A glutamate on one helix of the target, a DUF4177 domain-containing protein from Thermus, hydrogen-bonds to the backbone of the starting nanobody's CDR2 loop. CDR1 and CDR3 meet the same helix, while CDR2 also reaches neighbouring strands.

Target: MPWEYKVYPLPRDLALPKRKDQTPEQAVSQTIERLLNEMAVGGWEYYRTETVNVSELPGCLGSLLGQKEVTRSFNFIVFRRPRSSS

Starting nanobody: QVQLVESGGGVVQAGGSLRLSCAASGSLSNALAMAWYRQAPGNVRRLVAAIGIMLGDINYEDSVRGRFTISRDNAENTVSLQMNSLKPEDTAIYYCNVILYDSRTHQYSHSWGQGTQVTVSS

Here is the predicted structure of the unmutated complex.
């Protein structure tokens, strides 16, 4: 089945509504639920979460100064829906 | 409670352009999306375009894709619909809408504007 996909960076800080009756975990889950339901408006379903690791090596001068490779992790959320076709 | 006021409707010749605007007042803390719907005579109200609040995801009805552009001004809580290359089939009452979601009850609701008439003459 042909699919179309959309990819968004997952927010690093899930801004939490301040409520007396919420734990932080409950606030995060409600925020994720709203995000999923926002995408559902367009017929998009959650597919998976991806982590992409990117390594950056120091240049010639950086190596001479003792700098080391730096790895960064980026989290993405992937949505999909069936393509419109005849 | 969210209140919506549309503007920008009118009469235009085929091939022309119009820009609709909608100002939202009240709390948008439960809002998932802002949208434009339209209703032609004798038909049901149908989604034209939507823009998500959190991710900014944009969706169009197939018949308007490439001709209409939805945009949102976060600072002023307004949503606009730029309508280019208008056709007589685009004639309808256009409604501004906010789609709301209550995470406690897991229920959707809508707030609607009063509607603005768009008429495209040949």
């Amino acid at each position: 089945m042909p699919w179309e996909y959309k990819v968004y960076p997952l927010p690093r800080d899930l801004a939490l509504p301040k409520r007396k009756d919420q734990t932080p975990e409950q606030a995060v889950s409600q925020t994720i639920e709203r995000l999923l339901n926002e995408m559902a408006v367009g017929g998009w379903e959650y597919y998976r979460t991806e982590t992409v690791n990117v390594s950056e090596l120091p240049g010639c001068l950086g190596s001479l100064l003792g700098q080391k490779e730096v790895t960064r992790s980026f989290n993405f959320i992937v949505f999909r829906r069936p393509r419109s076709s005849s | 409670q969210v209140q919506l006021v549309e503007s920008g409707g009118g009469v235009v010749q085929a091939g022309g352009s119009l820009r609709l605007s909608c100002a939202a007042s009240g709390s948008l803390s439960n809002a998932l999306a802002m949208a434009w719907y339209r209703q032609a005579p004798g038909n049901v109200r149908r989604l034209v375009a939507a823009i998500g609040i959190m991710l900014g995801d944009i969706n169009y009805e197939d018949s308007v894709r490439g001709r209409f552009t939805i945009s949102r001004d976060n600072a002023e809580n307004t949503v606009s619909l730029q309508m280019n290359s208008l056709k007589p089939e685009d004639t309808a009452i256009y409604y501004c809408n906010v789609i709301l979601y209550d995470s406690r009850t897991h229920q959707y609701s809508h707030s609607w504007g009063q509607g603005t008439q768009v008429t495209v003459s040949s």

All structures and binding changes here are computed, not measured in a laboratory. Numbering runs sequentially along each chain, without an antibody scheme. Each candidate makes swaps in the working design, the best nanobody so far; the residues it contacts are the target's.

## Candidate 1

Problem: Leucine 32 to valine, glycine 56 to histidine and asparagine 59 to glutamine alter contacts with the target's Arg34, Asn37, Glu38, Trp44 and Arg81. Is the predicted grip weaker or stronger?

Solution: Neither, so the starting design stays. Position 56 and 59 hydrogen bonds fade, perhaps offset by binder Leu55 reaching target Phe79.

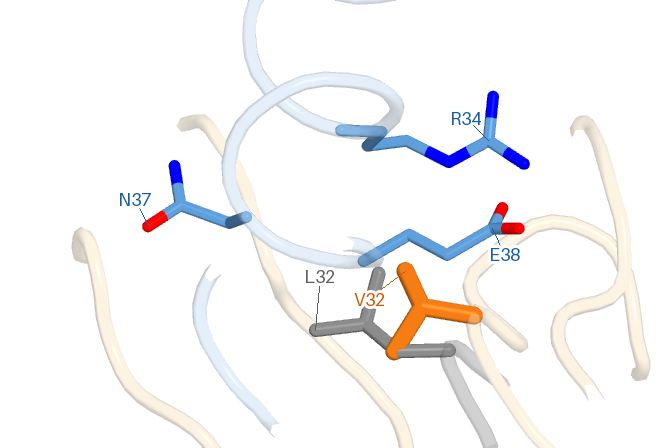
Leucine 32 to valine beside Arg34, Asn37 and Glu38, with the old side chain gray, the new orange and the target blue. Only one of the repeated predictions is pictured each time, with dashes for its possible hydrogen bonds; the discussion ignores those that don't recur across predictions.

## Candidate 2

Problem: Leucine 55 to glutamate replaces a contact with Tyr8, Leu35 and Met39; tyrosine 101 to asparagine, one with Glu33 and Asn37. Is predicted binding tighter?

Solution: No, far weaker, with no reliable placement. Burying a charge among hydrophobic residues is a plausible cost.

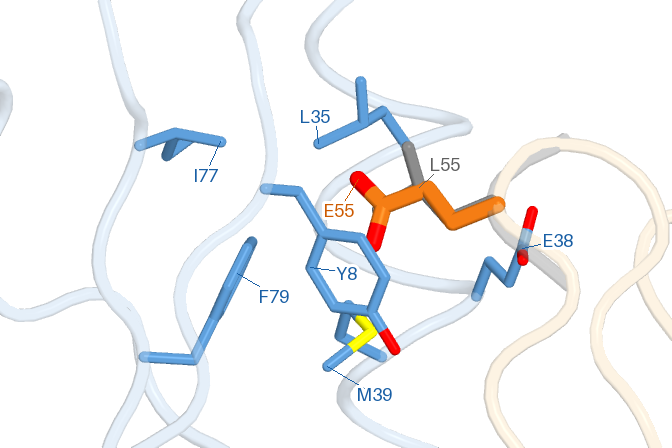
Leucine 55 to glutamate, overlaid on the earlier pose, near Tyr8, Leu35 and Met39.

## Candidate 3

Problem: Serine 103 to methionine changes a CDR3 residue that grazes Gln30 and Glu33. True or false: predicted binding stays about equal?

Solution: False; it improves, and this becomes the working design. Methionine lies against Gln30, Glu33 and Arg34, probably covering side-chain carbons that serine cannot reach.

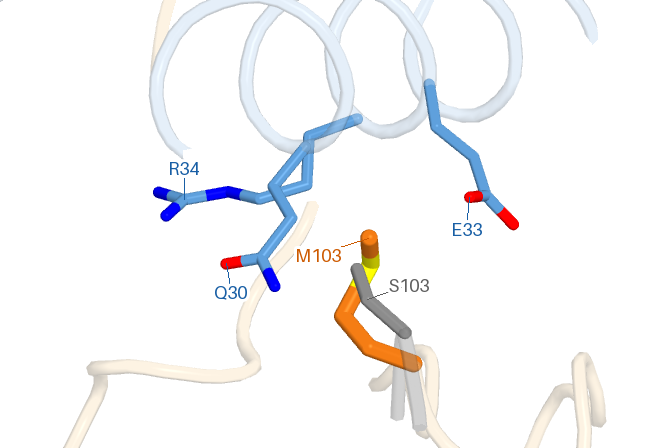
Serine 103 to methionine beside Gln30, Glu33 and Arg34.

## Candidate 4

Problem: Serine 29 to aspartate sits near Arg34; tyrosine 108 to asparagine replaces a hydrogen-bond partner of Asn37. Predicted binding improves: agree or disagree?

Solution: Disagree; it is about equal, and neither swap stays. Asp29's backbone bonds to Arg34 while Asn108 loses steady contact, suggesting that tyrosine is dispensable.

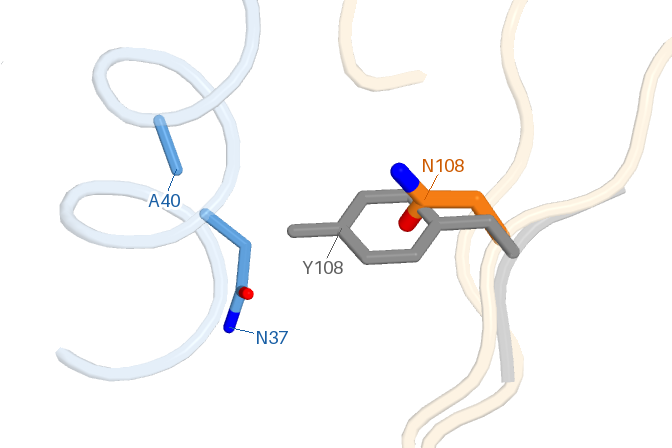
Tyrosine 108 to asparagine near Asn37 and Ala40.

## Candidate 5

Problem: Would glycine 52 to asparagine, aspartate 57 to threonine and histidine 106 to arginine worsen or improve predicted binding? The originals respectively graze Glu38, salt-bridge Lys6 and hydrogen-bond Glu33.

Solution: Worsen it greatly, leaving the pose uncertain. Crowding at 52 or the removed charge at 57 could contribute.

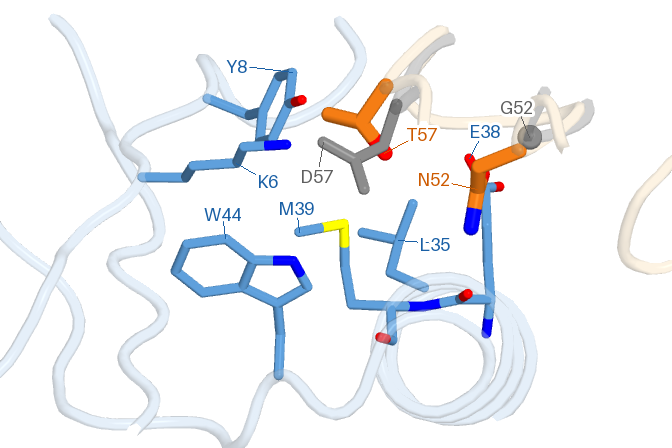
Aspartate 57 to threonine and glycine 52 to asparagine, overlaid on the earlier pose, near Lys6, Tyr8 and Glu38.

## Candidate 6

Problem: Do glycine 52 to proline, leucine 55 to isoleucine and tyrosine 101 to arginine weaken or strengthen the predicted grip? The originals meet Glu38, the hydrophobic patch around Leu35, and Glu33 with Asn37.

Solution: They weaken it sharply, and no convincing complex forms. Proline may distort CDR2, though any of the swaps could be responsible.

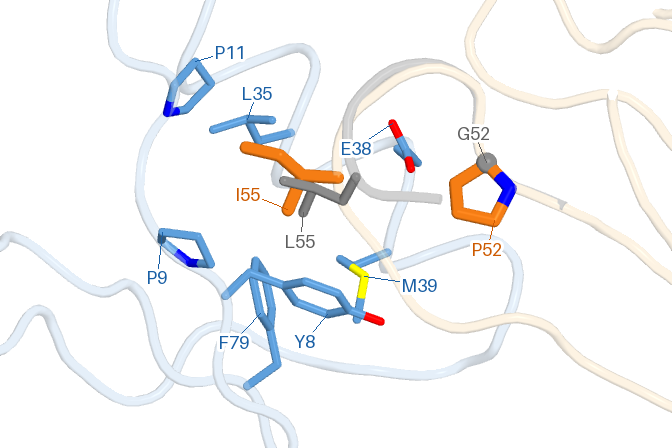
Leucine 55 to isoleucine and glycine 52 to proline, overlaid on the earlier pose, near Tyr8, Leu35 and Glu38.

## Candidate 7

Problem: Glycine 52 to alanine and glycine 56 to glutamate sit by Glu38; aspartate 57 to threonine replaces Lys6's partner. Is predicted binding tighter?

Solution: No, much weaker, without a dependable pose. The added side chains may disturb the loop's fit around Glu38.

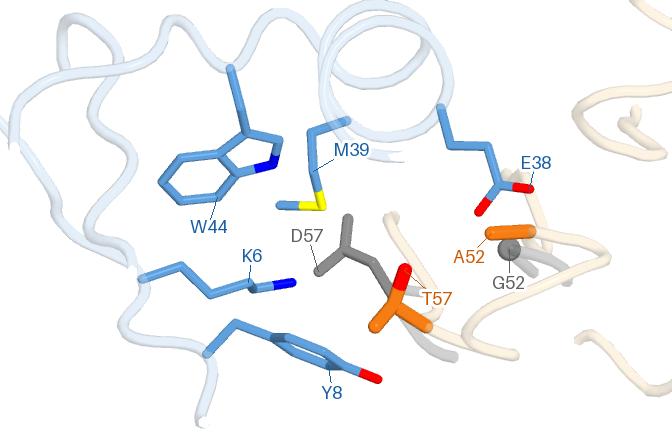
Aspartate 57 to threonine and glycine 52 to alanine near Lys6, Tyr8 and Glu38.

## Candidate 8

Problem: Serine 29 to glycine, glycine 56 to leucine and tyrosine 101 to isoleucine change neighbours of Arg34, Glu38 and Glu33, respectively. True or false: predicted binding is about equal?

Solution: False; it is far worse, and placement is uncertain. Isoleucine cannot reproduce tyrosine's side-chain hydrogen bonds, which may contribute.

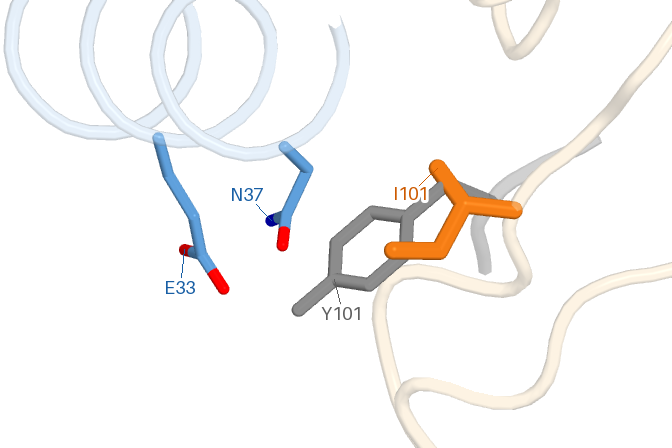
Tyrosine 101 to isoleucine near Glu33 and Asn37.

## Candidate 9

Problem: Methionine 54 to isoleucine changes a contact with Arg34 and Leu35; tyrosine 108 to arginine, one with Asn37. Predicted binding improves: agree or disagree?

Solution: Agree, and both carry forward. Ile54 retains methionine's contacts, Arg108 meets Ala40, and binder Leu55 gains Pro11. CDR2 may seat better, but neither swap is isolated.

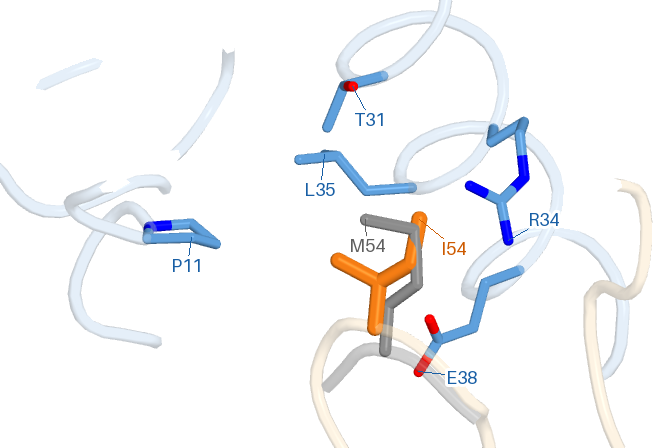
Methionine 54 to isoleucine beside Arg34, Leu35 and Glu38.

## Candidate 10

Problem: Histidine 106 hydrogen-bonds to Glu33. Would histidine 106 to arginine make predicted binding worse or better?

Solution: Neither, so histidine stays. Arginine forms a salt bridge with Glu33, perhaps worth little more than the bond it replaces.

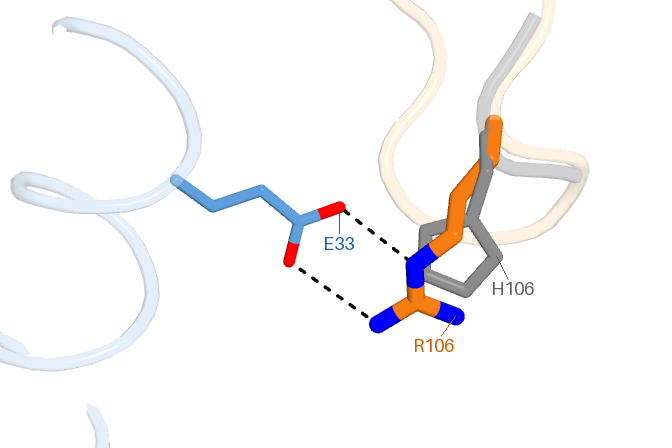
Histidine 106 to arginine beside Glu33.

## Candidate 11

Problem: Do leucine 32 to tyrosine, leucine 55 to lysine and tyrosine 101 to lysine weaken or strengthen the predicted grip? The originals rest against the helix, with Leu55 also reaching Tyr8 and Phe79.

Solution: They weaken it greatly, and no trustworthy pose emerges. The hydrophobic patch probably suits positive charge as poorly as negative.

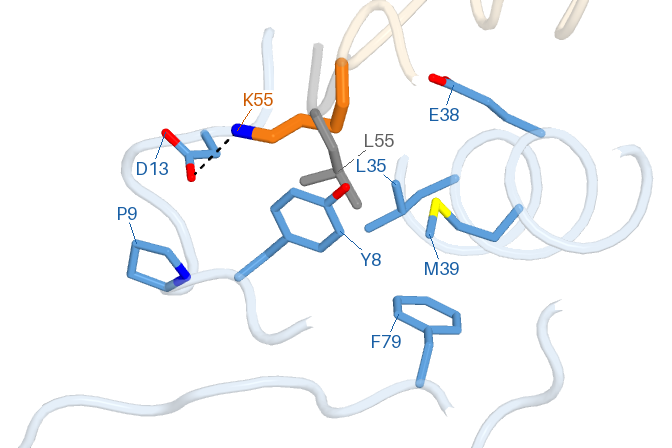
Leucine 55 to lysine near Tyr8, Leu35, Met39 and Phe79.

## Candidate 12

Problem: Consider alanine 33 to valine, asparagine 59 to glutamate and histidine 106 to lysine. Ala33 lacks steady contact, Asn59 now only skims Lys6, Trp44 and Arg81, and His106 bonds Glu33. Is predicted binding tighter?

Solution: Yes, and all three carry forward. Val33 meets Val41, Lys106 pairs with Glu33, and Glu59 salt-bridges Lys6 and Arg81 while hydrogen-bonding Trp44. Matching charges and added hydrophobic contact plausibly help, though their shares are unknown.

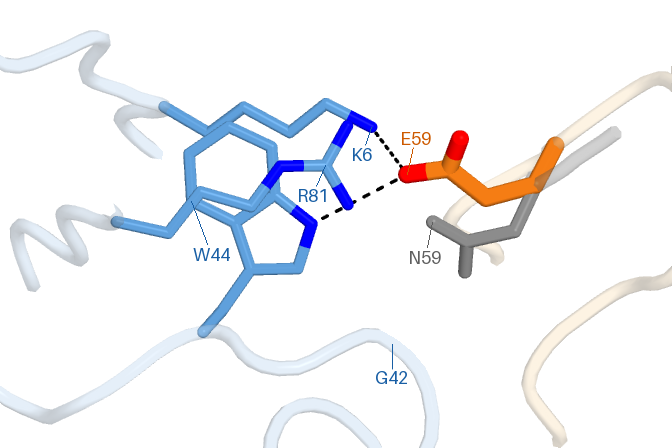
Asparagine 59 to glutamate beside Lys6, Trp44 and Arg81.

## Candidate 13

Problem: Isoleucine 54 to methionine, leucine 55 to tyrosine and aspartate 57 to glycine change CDR2's contacts with Leu35, Tyr8 and Lys6. True or false: predicted binding is about equal?

Solution: False; it is far worse. Tyr55 bonds to Pro9's backbone but loses Pro11, Met39 and Phe79, and Gly57 gives up the salt bridge. The ring probably fits the patch poorly.

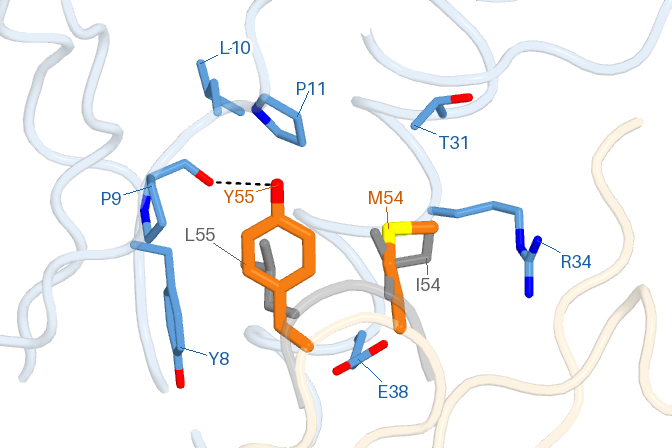
Leucine 55 to tyrosine and isoleucine 54 to methionine near Tyr8, Pro9 and Arg34.

## Candidate 14

Problem: Tyrosine 101 rests against and hydrogen-bonds Glu33 and Asn37. Tyrosine 101 to asparagine improves predicted binding: agree or disagree?

Solution: Disagree; it is worse. Asparagine only brushes Asn37, so this lone swap suggests that tyrosine's ring and reach matter.

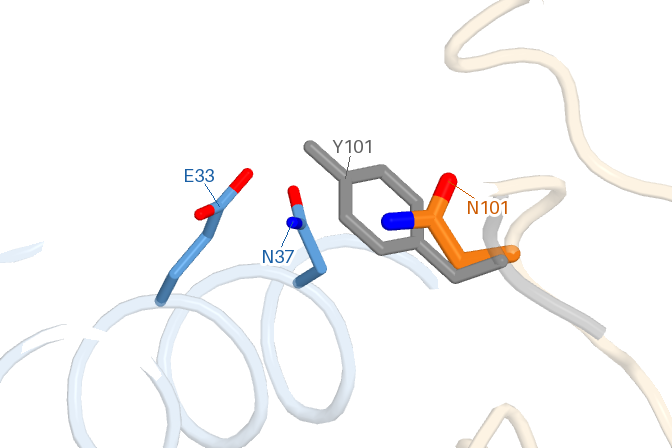
Tyrosine 101 to asparagine near Glu33 and Asn37.

## Candidate 15

Problem: Would glycine 56 to arginine and aspartate 57 to serine worsen or improve predicted binding? Gly56's backbone bonds Glu38; Asp57 engages Lys6, Tyr8 and Met39.

Solution: Neither, and the working design stands. Arg56 keeps the backbone bond, and Ser57 still touches Tyr8 and Met39. The Lys6 bridge appears expendable here, perhaps because binder Glu59 supplies another.

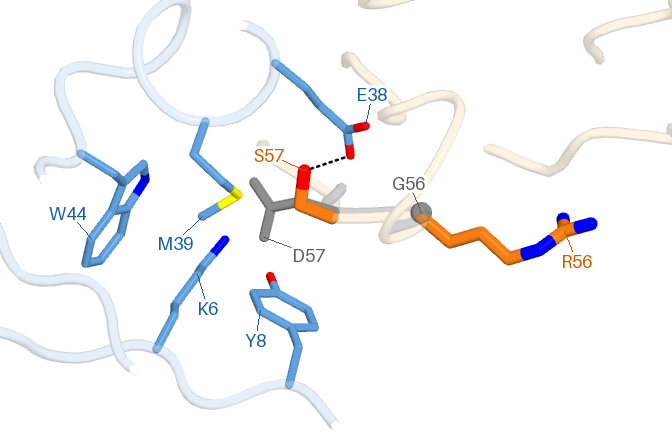
Aspartate 57 to serine and glycine 56 to arginine near Lys6, Tyr8 and Glu38.

## Candidate 16

Problem: Leucine 32 to methionine changes a contact with Arg34, Asn37 and Glu38; glycine 56 to serine, a backbone bond to Glu38. Is the predicted grip weaker or stronger?

Solution: Much weaker. Met32 loses Arg34 and Ser56 loses the bond. Candidate 1 tolerates that bond's loss, so it alone is an unlikely explanation.

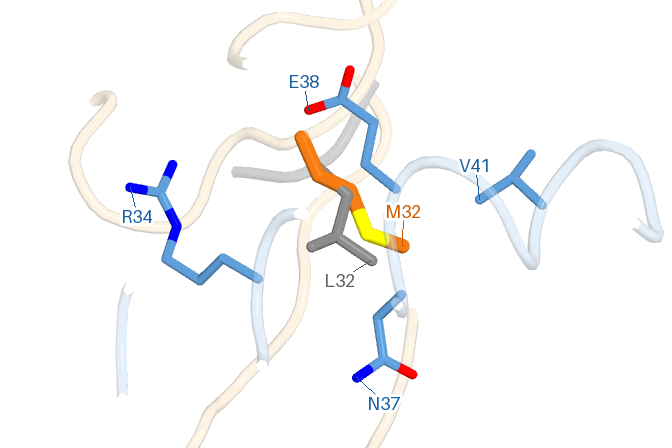
Leucine 32 to methionine near Arg34, Asn37 and Glu38.

## Candidate 17

Problem: Asparagine 30 to aspartate and alanine 31 to valine change neighbours of Arg34; glycine 52 to tyrosine, a neighbour of Glu38. Is predicted binding tighter?

Solution: No, far weaker. Asp30 salt-bridges Arg34 and Tyr52 presses against Glu38, but backbone bonds at 31 and 56 vanish and binder Leu55 loses Pro11 and Phe79. Added bulk may displace CDR2.

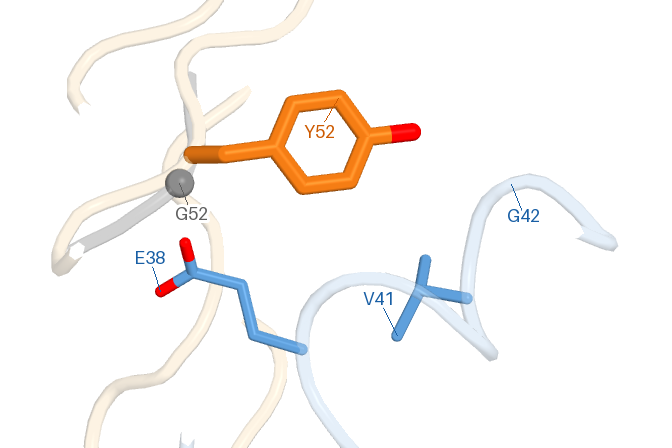
Glycine 52 to tyrosine near Glu38, Val41 and Gly42.

## Candidate 18

Problem: Serine 29 to aspartate, glycine 56 to asparagine and tyrosine 101 to asparagine change hydrogen-bond partners of Arg34, Glu38, and Glu33 with Asn37. True or false: predicted binding is about equal?

Solution: False; it is worse. Asp29 keeps its backbone bond, but both asparagines make only faint contact. As Candidate 14 suggests, losing tyrosine could suffice.

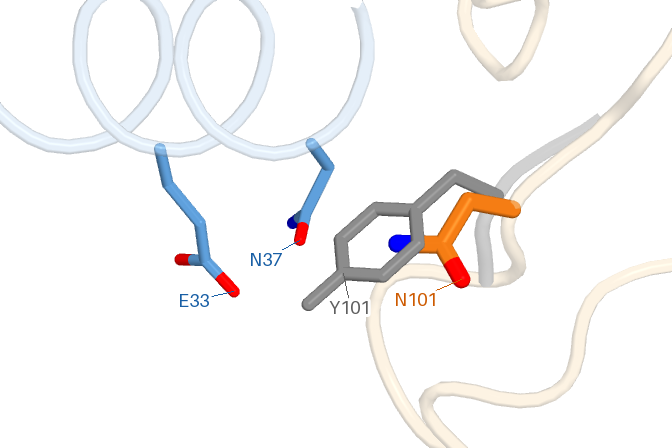
Tyrosine 101 to asparagine near Glu33 and Asn37.

## The design and its target

Candidate 12, which includes the swaps of Candidates 3 and 9, is the best overall. It is predicted to bind far better than the start, with moderate confidence in the interface.

Final nanobody: QVQLVESGGGVVQAGGSLRLSCAASGSLSNALVMAWYRQAPGNVRRLVAAIGIILGDIEYEDSVRGRFTISRDNAENTVSLQMNSLKPEDTAIYYCNVILYDMRTKQRSHSWGQGTQVTVSS

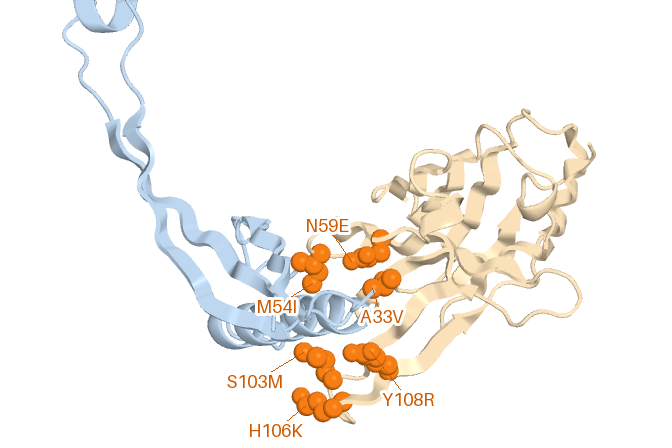
The final complex, with the target pale blue, the binder pale orange and changed side chains as orange spheres.

The predictions favor a CDR2 backbone that hydrogen-bonds to target Glu38, with binder Leu55 filling the patch of Tyr8, Pro11, Leu35, Met39 and Phe79. In CDR3, they favor tyrosine at 101 against target Glu33 and Asn37, and methionine at 103 along the helix, both supported by single swaps.

Support from combined swaps extends to aliphatic residues at binder positions 32, 33 and 54, glutamate at 59 facing target Lys6 and Arg81, lysine at 106 facing Glu33, and arginine at 108. Positions 56 and 57 tolerate some changes, depending on the combination.

The predictions argue against shortening binder Tyr101 and against replacing Gly52 or Leu55. Every candidate altering either of those last two fares far worse, although always with other swaps present.